Fitting a nanobody to a BrnT family toxin

How do you grip a surface that mixes exposed aromatic rings and small greasy patches with charges of both signs? A binder has to cover the oily parts without stranding the polar groups beside them. That is the problem posed by this site on a BrnT family toxin from Spirochaetales, and our binder is a nanobody. Every structure and binding effect here comes from computation, with nothing measured.

Target sequence: MRLDGIDWDDEKNATNKRLHHVDFEDAQYIFWDGNRLEREDKSEGNTSGEERWQTLGMVGKTLFVVYAERGNAKRIITARIATKKERRSYNGYYQIEGEGWTKAT

Starting nanobody: EVQLQASGGGLVQAGGSLRLSCAASGRTSSIVAMAWFRQAPGKEREFVTAINWSGDSTSYTDSVKGRFTISRDNAKNTVYLEMNSLKPEDTAVYYCATKGLPPGTSPNSLRLYDYWGQGTQVTVSS

Predicted structure:
Amino acid sequence: MRLDGIDWDDEKNATNKRLHHVDFEDAQYIFWDGNRLEREDKSEGNTSGEERWQTLGMVGKTLFVVYAERGNAKRIITARIATKKERRSYNGYYQIEGEGWTKAT
Amino acid sequence: EVQLQASGGGLVQAGGSLRLSCAASGRTSSIVAMAWFRQAPGKEREFVTAINWSGDSTSYTDSVKGRFTISRDNAKNTVYLEMNSLKPEDTAVYYCATKGLPPGTSPNSLRLYDYWGQGTQVTVSS
Repeated sequence: MRLDGIDWDDEKNATNKRLHHVDFEDAQYIFWDGNRLEREDKSEGNTSGEERWQTLGMVGKTLFVVYAERGNAKRIITARIATKKERRSYNGYYQIEGEGWTKAT
Repeated sequence: EVQLQASGGGLVQAGGSLRLSCAASGRTSSIVAMAWFRQAPGKEREFVTAINWSGDSTSYTDSVKGRFTISRDNAKNTVYLEMNSLKPEDTAVYYCATKGLPPGTSPNSLRLYDYWGQGTQVTVSS
């Protein structure tokens, strides 16, 4: 079941489950974490002109999720368990303002 | 493991109101979200509403928006569903469920598990 305003490509989800062992159906709850960190994904992969965002958030474990904004929806592109460095950023062990993270709210 | 206890169902006339409760116990620190589902006779179980555990986000199925309100009392690990302007088509068994991490999950994967409470009957007469 997809939450309101969340979407994804089923084939990309199948690939993500094989590579990262994370189902987008579970990862979508990252958007319900009011403490999540977000930054714009300025990597070269944005060929569609869509804004892409990187998100660090808690869904029982710290996740890293990339999504695109599409009108009224967020489209999940990838989801994985956060690295040790990313967990430290999320947990506030030191401020990484030069890394571009901001709180989503 | 998480145990859920749903209560508050009953018989009400159309236009009336009911308040359902769902109390969680056990490993409540593993809860990500709590939801209400319903199943009418001869139909599949359908999503009604959900609330997150940490950030006050809610979601509603279209047929209940504006009439139903989900809320939580984190101090008591209890979620409420206020149902107003009830219609005969709201007649169903209502189930509370939670999504959470099961014990013993692999550190390299994420899979949320649904924990289900027993249902409570809501009957709306015309």

Numbering runs sequentially along each chain, without an antibody scheme. In the starting model, the nanobody's CDR1 and CDR2 loops surround toxin Trp32, while CDR3 reaches toxin His21, Asp26, Tyr29 and the Val59–Lys61 loop. Each step mutates the working design, meaning the best nanobody so far, and is compared with it.

Q: Asn52→Phe + Ser59→Lys makes a better predicted binder. Agree or disagree?

A: Disagree; it fares far worse, with no reliable pose. In CDR2, Asn52 hydrogen-bonds to the backbone of toxin Trp32, and Ser59 rests against that residue. Phenylalanine cannot supply the bond and lysine needs more room, so either could be responsible.

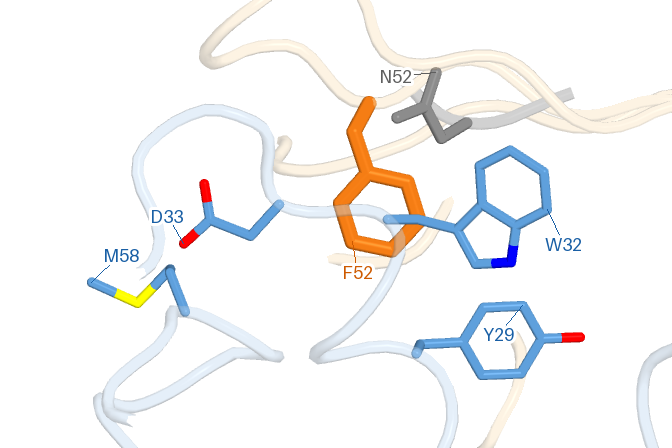
Asn52→Phe near toxin Tyr29 and Trp32, with old side chains gray, new ones orange and target residues blue. Each close-up shows one of several predicted models, with close polar atoms joined by dashes; the discussion ignores those that don't recur across predictions.

Q: True or false: Lys99→Arg changes predicted binding very little.

A: False; it improves, and we keep Arg99. Both CDR3 side chains lie against toxin Tyr29, but arginine's flat tip may suit the ring better. Nanobody Ser59 also gains contacts with toxin Leu3 and Asp4, and Leu101 with toxin Lys61.

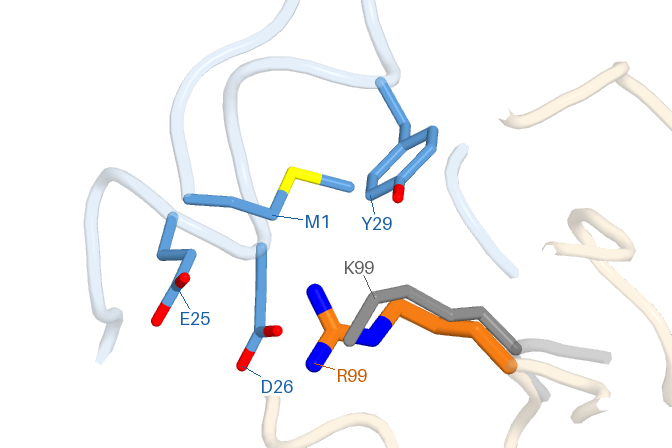
Lys99→Arg near toxin Asp26 and Tyr29.

Q: Is Ala33→Gly + Ile51→Leu a predicted gain in affinity?

A: No, it does far worse, and no dependable pose emerges. Glycine removes the CDR1 methyl group that meets toxin Tyr29 and may loosen the loop. Ile51, in CDR2, only grazes toxin Trp32. Their effects are not separated here.

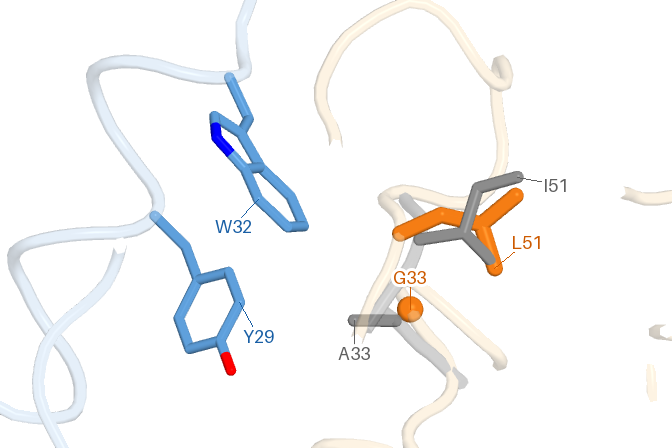
Ala33→Gly + Ile51→Leu overlaid on the earlier pose, with toxin Tyr29 and Trp32.

Q: Does Pro107→Leu + Leu110→Met improve modelled binding?

A: No, it declines sharply, leaving the pose uncertain. Pro107 is peripheral in CDR3, but Leu110 nestles among toxin Val22, Asp26, Val59 and Leu63 and shares a backbone hydrogen bond with toxin His21. A floppier methionine may fill that niche poorly.

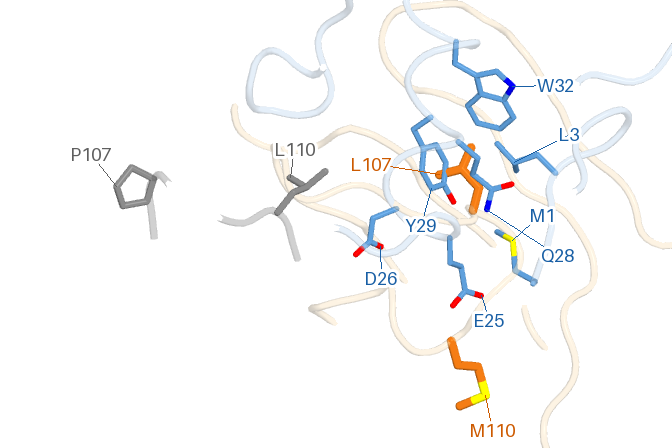
Pro107→Leu + Leu110→Met, with toxin Asp26, Tyr29 and Trp32.

Q: Does predicted binding get worse or better with Tyr113→Thr + Asp114→Trp?

A: Much better, and both mutations stay. Neither original CDR3 residue holds a steady contact, nor does Thr113. Trp114, however, reaches toxin Met1, and nanobody Arg99 now forms a salt bridge with toxin Asp26. Removing a nearby negative charge may free the arginine for that pairing.

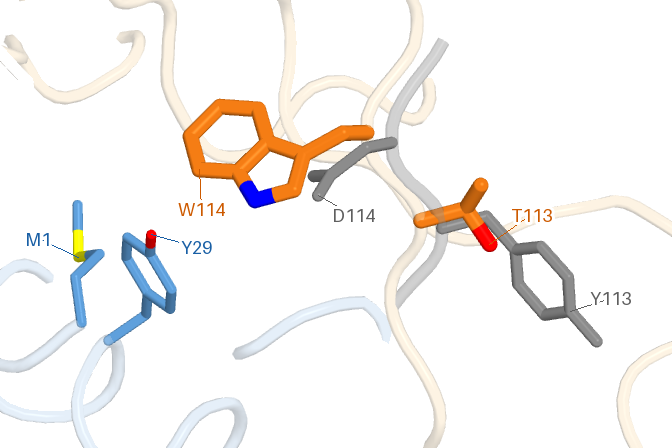
Tyr113→Thr + Asp114→Trp near toxin Met1 and Tyr29.

Q: Leu101→Arg + Ser106→Pro gives a stronger binder in the model. Agree?

A: Disagree; it is far weaker. Arg101 still touches toxin Gly60 and Lys61, but probably suffers from the lysine's like charge. Pro106 preserves serine's backbone hydrogen bond to that lysine, while nanobody Leu110 loses toxin Val22.

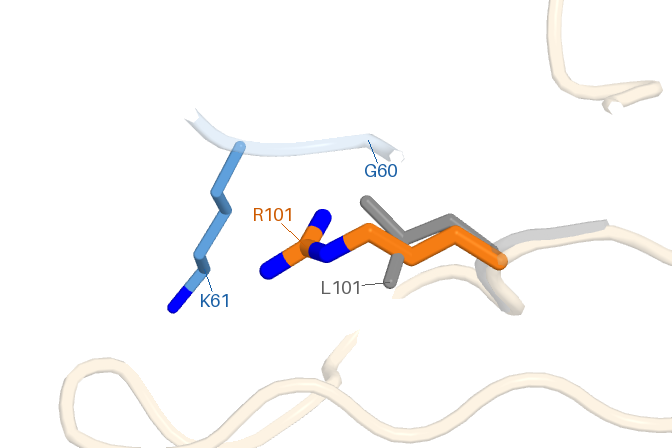
Leu101→Arg beside toxin Gly60 and Lys61.

Q: True or false: Ala33→Asn + Leu112→Phe barely alters computed binding.

A: False; it deteriorates badly, with no trustworthy pose. Ala33 sits against toxin Tyr29 and Trp32, and CDR3's Leu112 against toxin Asp26, Tyr29 and Val59. Both replacements are larger, so crowding at either spot is plausible.

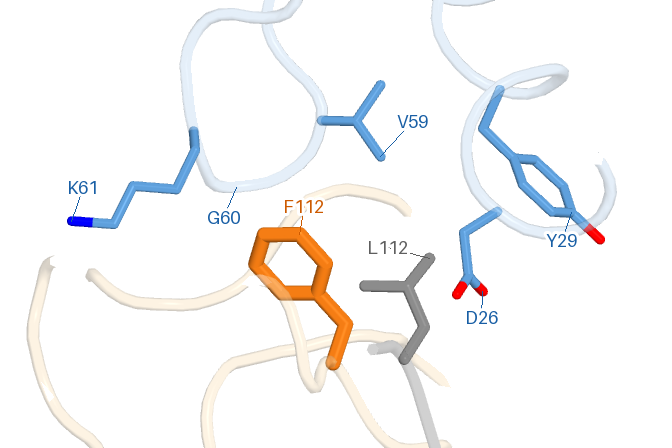
Leu112→Phe among toxin Asp26, Tyr29 and Val59.

Q: Is Ser57→Ile + Leu101→Phe expected to raise affinity?

A: No, to reduce it. In CDR2, Ile57 touches toxin Trp32 just as serine does. Phe101 keeps toxin Gly60 but trades Lys61 for Val59. The extra greasy bulk apparently buys nothing, though neither mutation can be singled out.

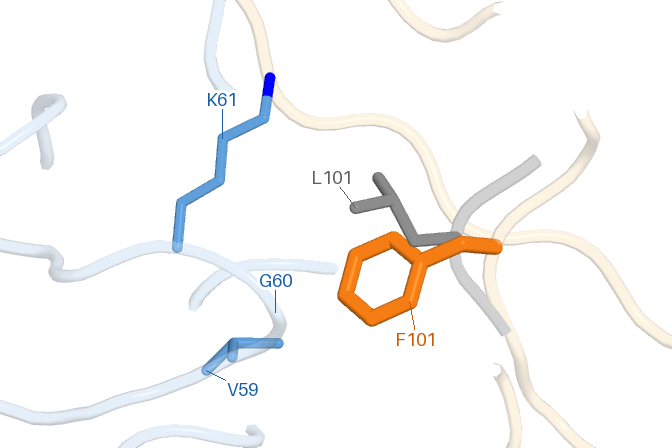
Leu101→Phe beside toxin Val59, Gly60 and Lys61.

Q: Does Pro107→Leu alone improve predicted binding?

A: No, it declines. Both residues merely brush toxin Lys61 and Ile81, so contacts don't explain the loss. Proline's rigidity may help shape CDR3.

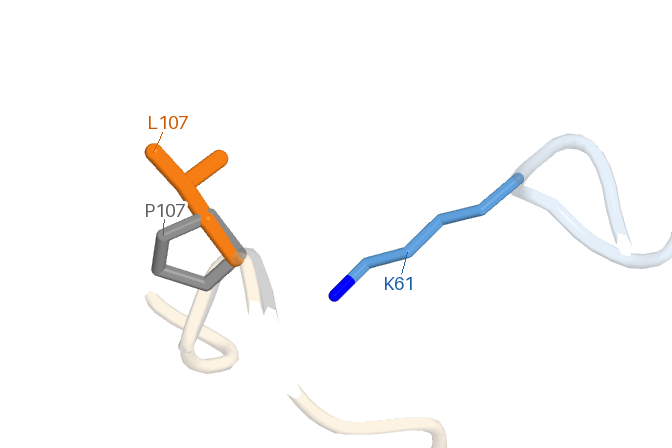
Pro107→Leu near toxin Lys61.

Q: Is modelled binding worse or better with Ser59→Phe?

A: Far worse. Ser59 touches toxin Leu3, Asp4 and Trp32, hydrogen-bonding to both the backbone and side chain of Asp4. Phenylalanine retains only Trp32, and nanobody Val32 and Ala33 lose toxin Tyr29. The ring seems to sacrifice a polar anchor and shift the whole fit.

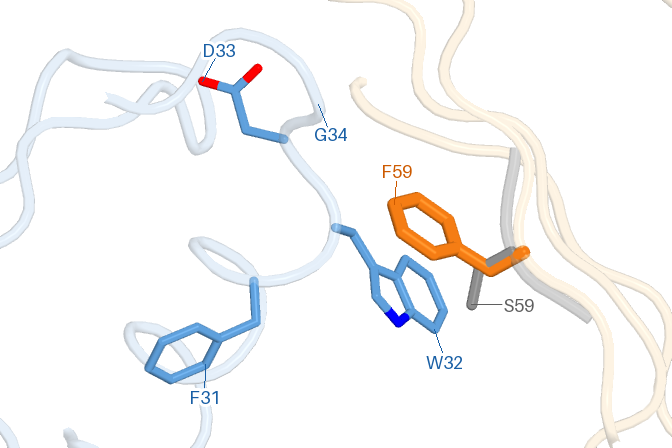
Ser59→Phe near toxin Phe31 and Trp32, with the old binder overlaid on the new pose.

Q: Ile51→Leu alone yields a better predicted binder. Agree or disagree?

A: Disagree; it is worse. Either isomer hardly meets toxin Trp32, so contacts offer no explanation. Isoleucine may support CDR2 better from within.

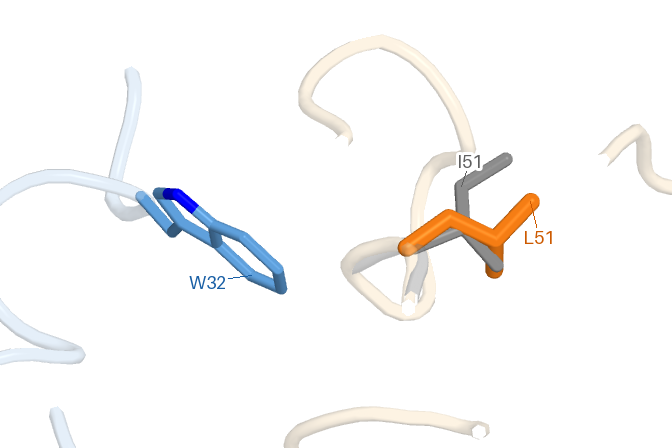
Ile51→Leu near toxin Trp32.

Q: True or false: Arg99→Lys + Trp114→Asp has little effect on predicted binding.

A: False; it falls steeply. Lys99 packs against and hydrogen-bonds to toxin Tyr29, but the bridge to toxin Asp26 disappears, as does position 114's contact with toxin Met1. Thr113 remains, so it apparently cannot sustain the earlier gains by itself.

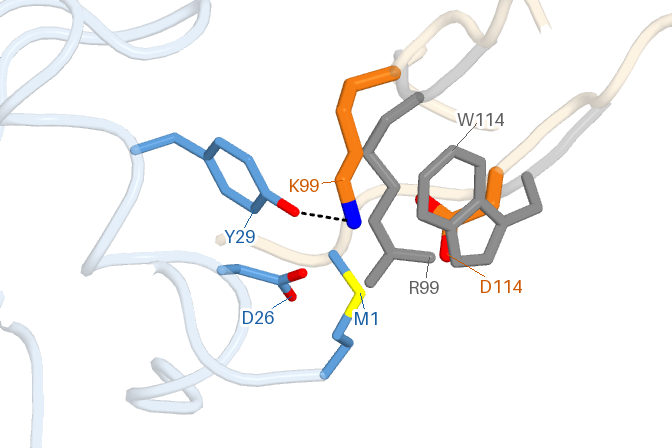
Arg99→Lys + Trp114→Asp with toxin Met1, Asp26 and Tyr29.

Q: Does Pro102→Ala + Arg111→Glu bring a computed gain in affinity?

A: Yes, and both join the working design. The contacts don't say why. In CDR3, position 102 has no lasting toxin contact, position 111 only skims toxin Asp26 before and after, and Leu101 actually loses toxin Lys61.

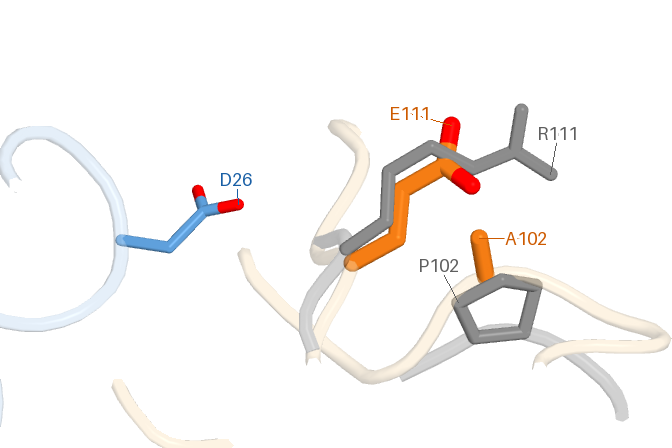
Pro102→Ala + Arg111→Glu near toxin Asp26.

Q: Does Arg99→Lys + Glu111→Asp improve predicted binding?

A: No, it declines. Lys99 keeps both toxin partners, Asp26 and Tyr29, but the shorter Asp111 puts its negative charge close to that aspartate. Repulsion may contribute, as may lost packing at nanobody Ser59 and Leu112.

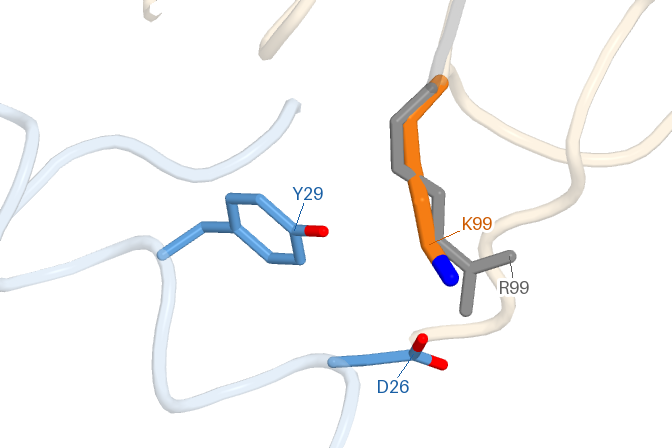
Arg99→Lys beside toxin Asp26 and Tyr29.

Q: Should we expect worse or better binding from Leu101→Tyr?

A: Far worse. Tyrosine adds a contact with toxin Val59 and a hydrogen bond to the toxin Gly60 backbone. Yet nanobody Val32 and Leu112 both lose that valine, and nanobody Ser59 loses a bond to toxin Asp4. The ring appears to displace more useful contacts.

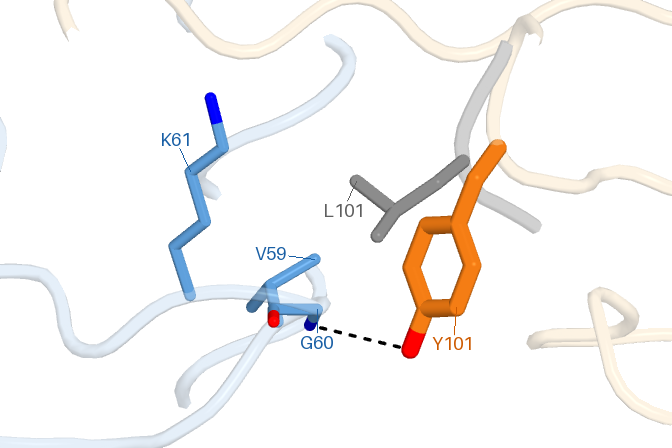
Leu101→Tyr beside toxin Val59, Gly60 and Lys61.

Q: Ile51→Thr + Arg99→Glu makes a better modelled binder. Agree?

A: Disagree; it is far worse, without a convincing pose. Glutamate would face toxin Asp26 with a like charge in place of a salt bridge. Thr51 may also hurt, although isoleucine there scarcely reaches toxin Trp32.

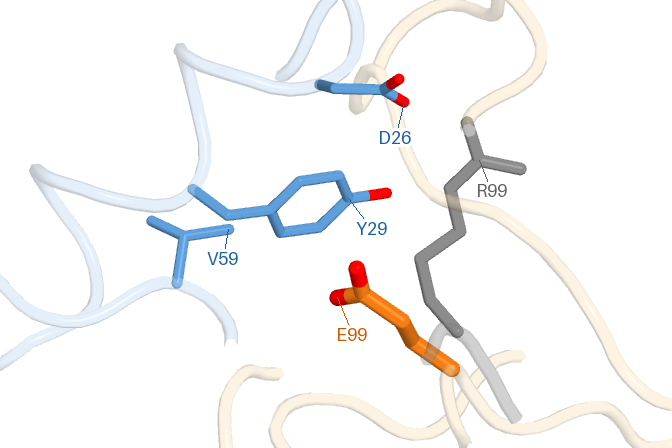
Arg99→Glu overlaid on the earlier pose, with toxin Asp26, Tyr29 and Val59.

The best design overall carries Lys99→Arg + Pro102→Ala + Arg111→Glu + Tyr113→Thr + Asp114→Trp, all in CDR3. It is predicted to bind far better than the starting nanobody, with a confidently modelled interface.

Final nanobody: EVQLQASGGGLVQAGGSLRLSCAASGRTSSIVAMAWFRQAPGKEREFVTAINWSGDSTSYTDSVKGRFTISRDNAKNTVYLEMNSLKPEDTAVYYCATRGLAPGTSPNSLELTWYWGQGTQVTVSS

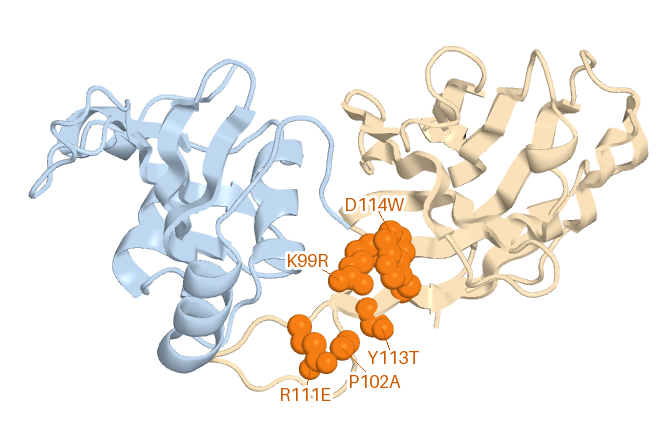
The final complex, with the target pale blue, the binder pale orange and mutated side chains as orange spheres.

What does this toxin want? The predictions favor a positive side chain at nanobody position 99, preferably arginine, spanning toxin Asp26 and Tyr29. They favor leucines at 101, 110 and 112 around the toxin's Val59–Lys61 loop, with CDR3 backbone hydrogen bonds to toxin His21, Asp26 and Lys61. Toxin Trp32 suits small neighbors, such as nanobody Ala33, Ala50 and Ser57, plus a backbone bond from Asn52. Toxin Asp4 calls for a compact polar partner at 59, backed by a salt bridge from framework Lys65. Tryptophan at 114, near toxin Met1, looks useful, though it was never tested alone.

The models disfavor aromatic rings at 59 and 101 and, more tentatively, like charges close to toxin Asp26 or Lys61. They also favor keeping nanobody Ile51 and Pro107, which matter despite scarcely touching the toxin.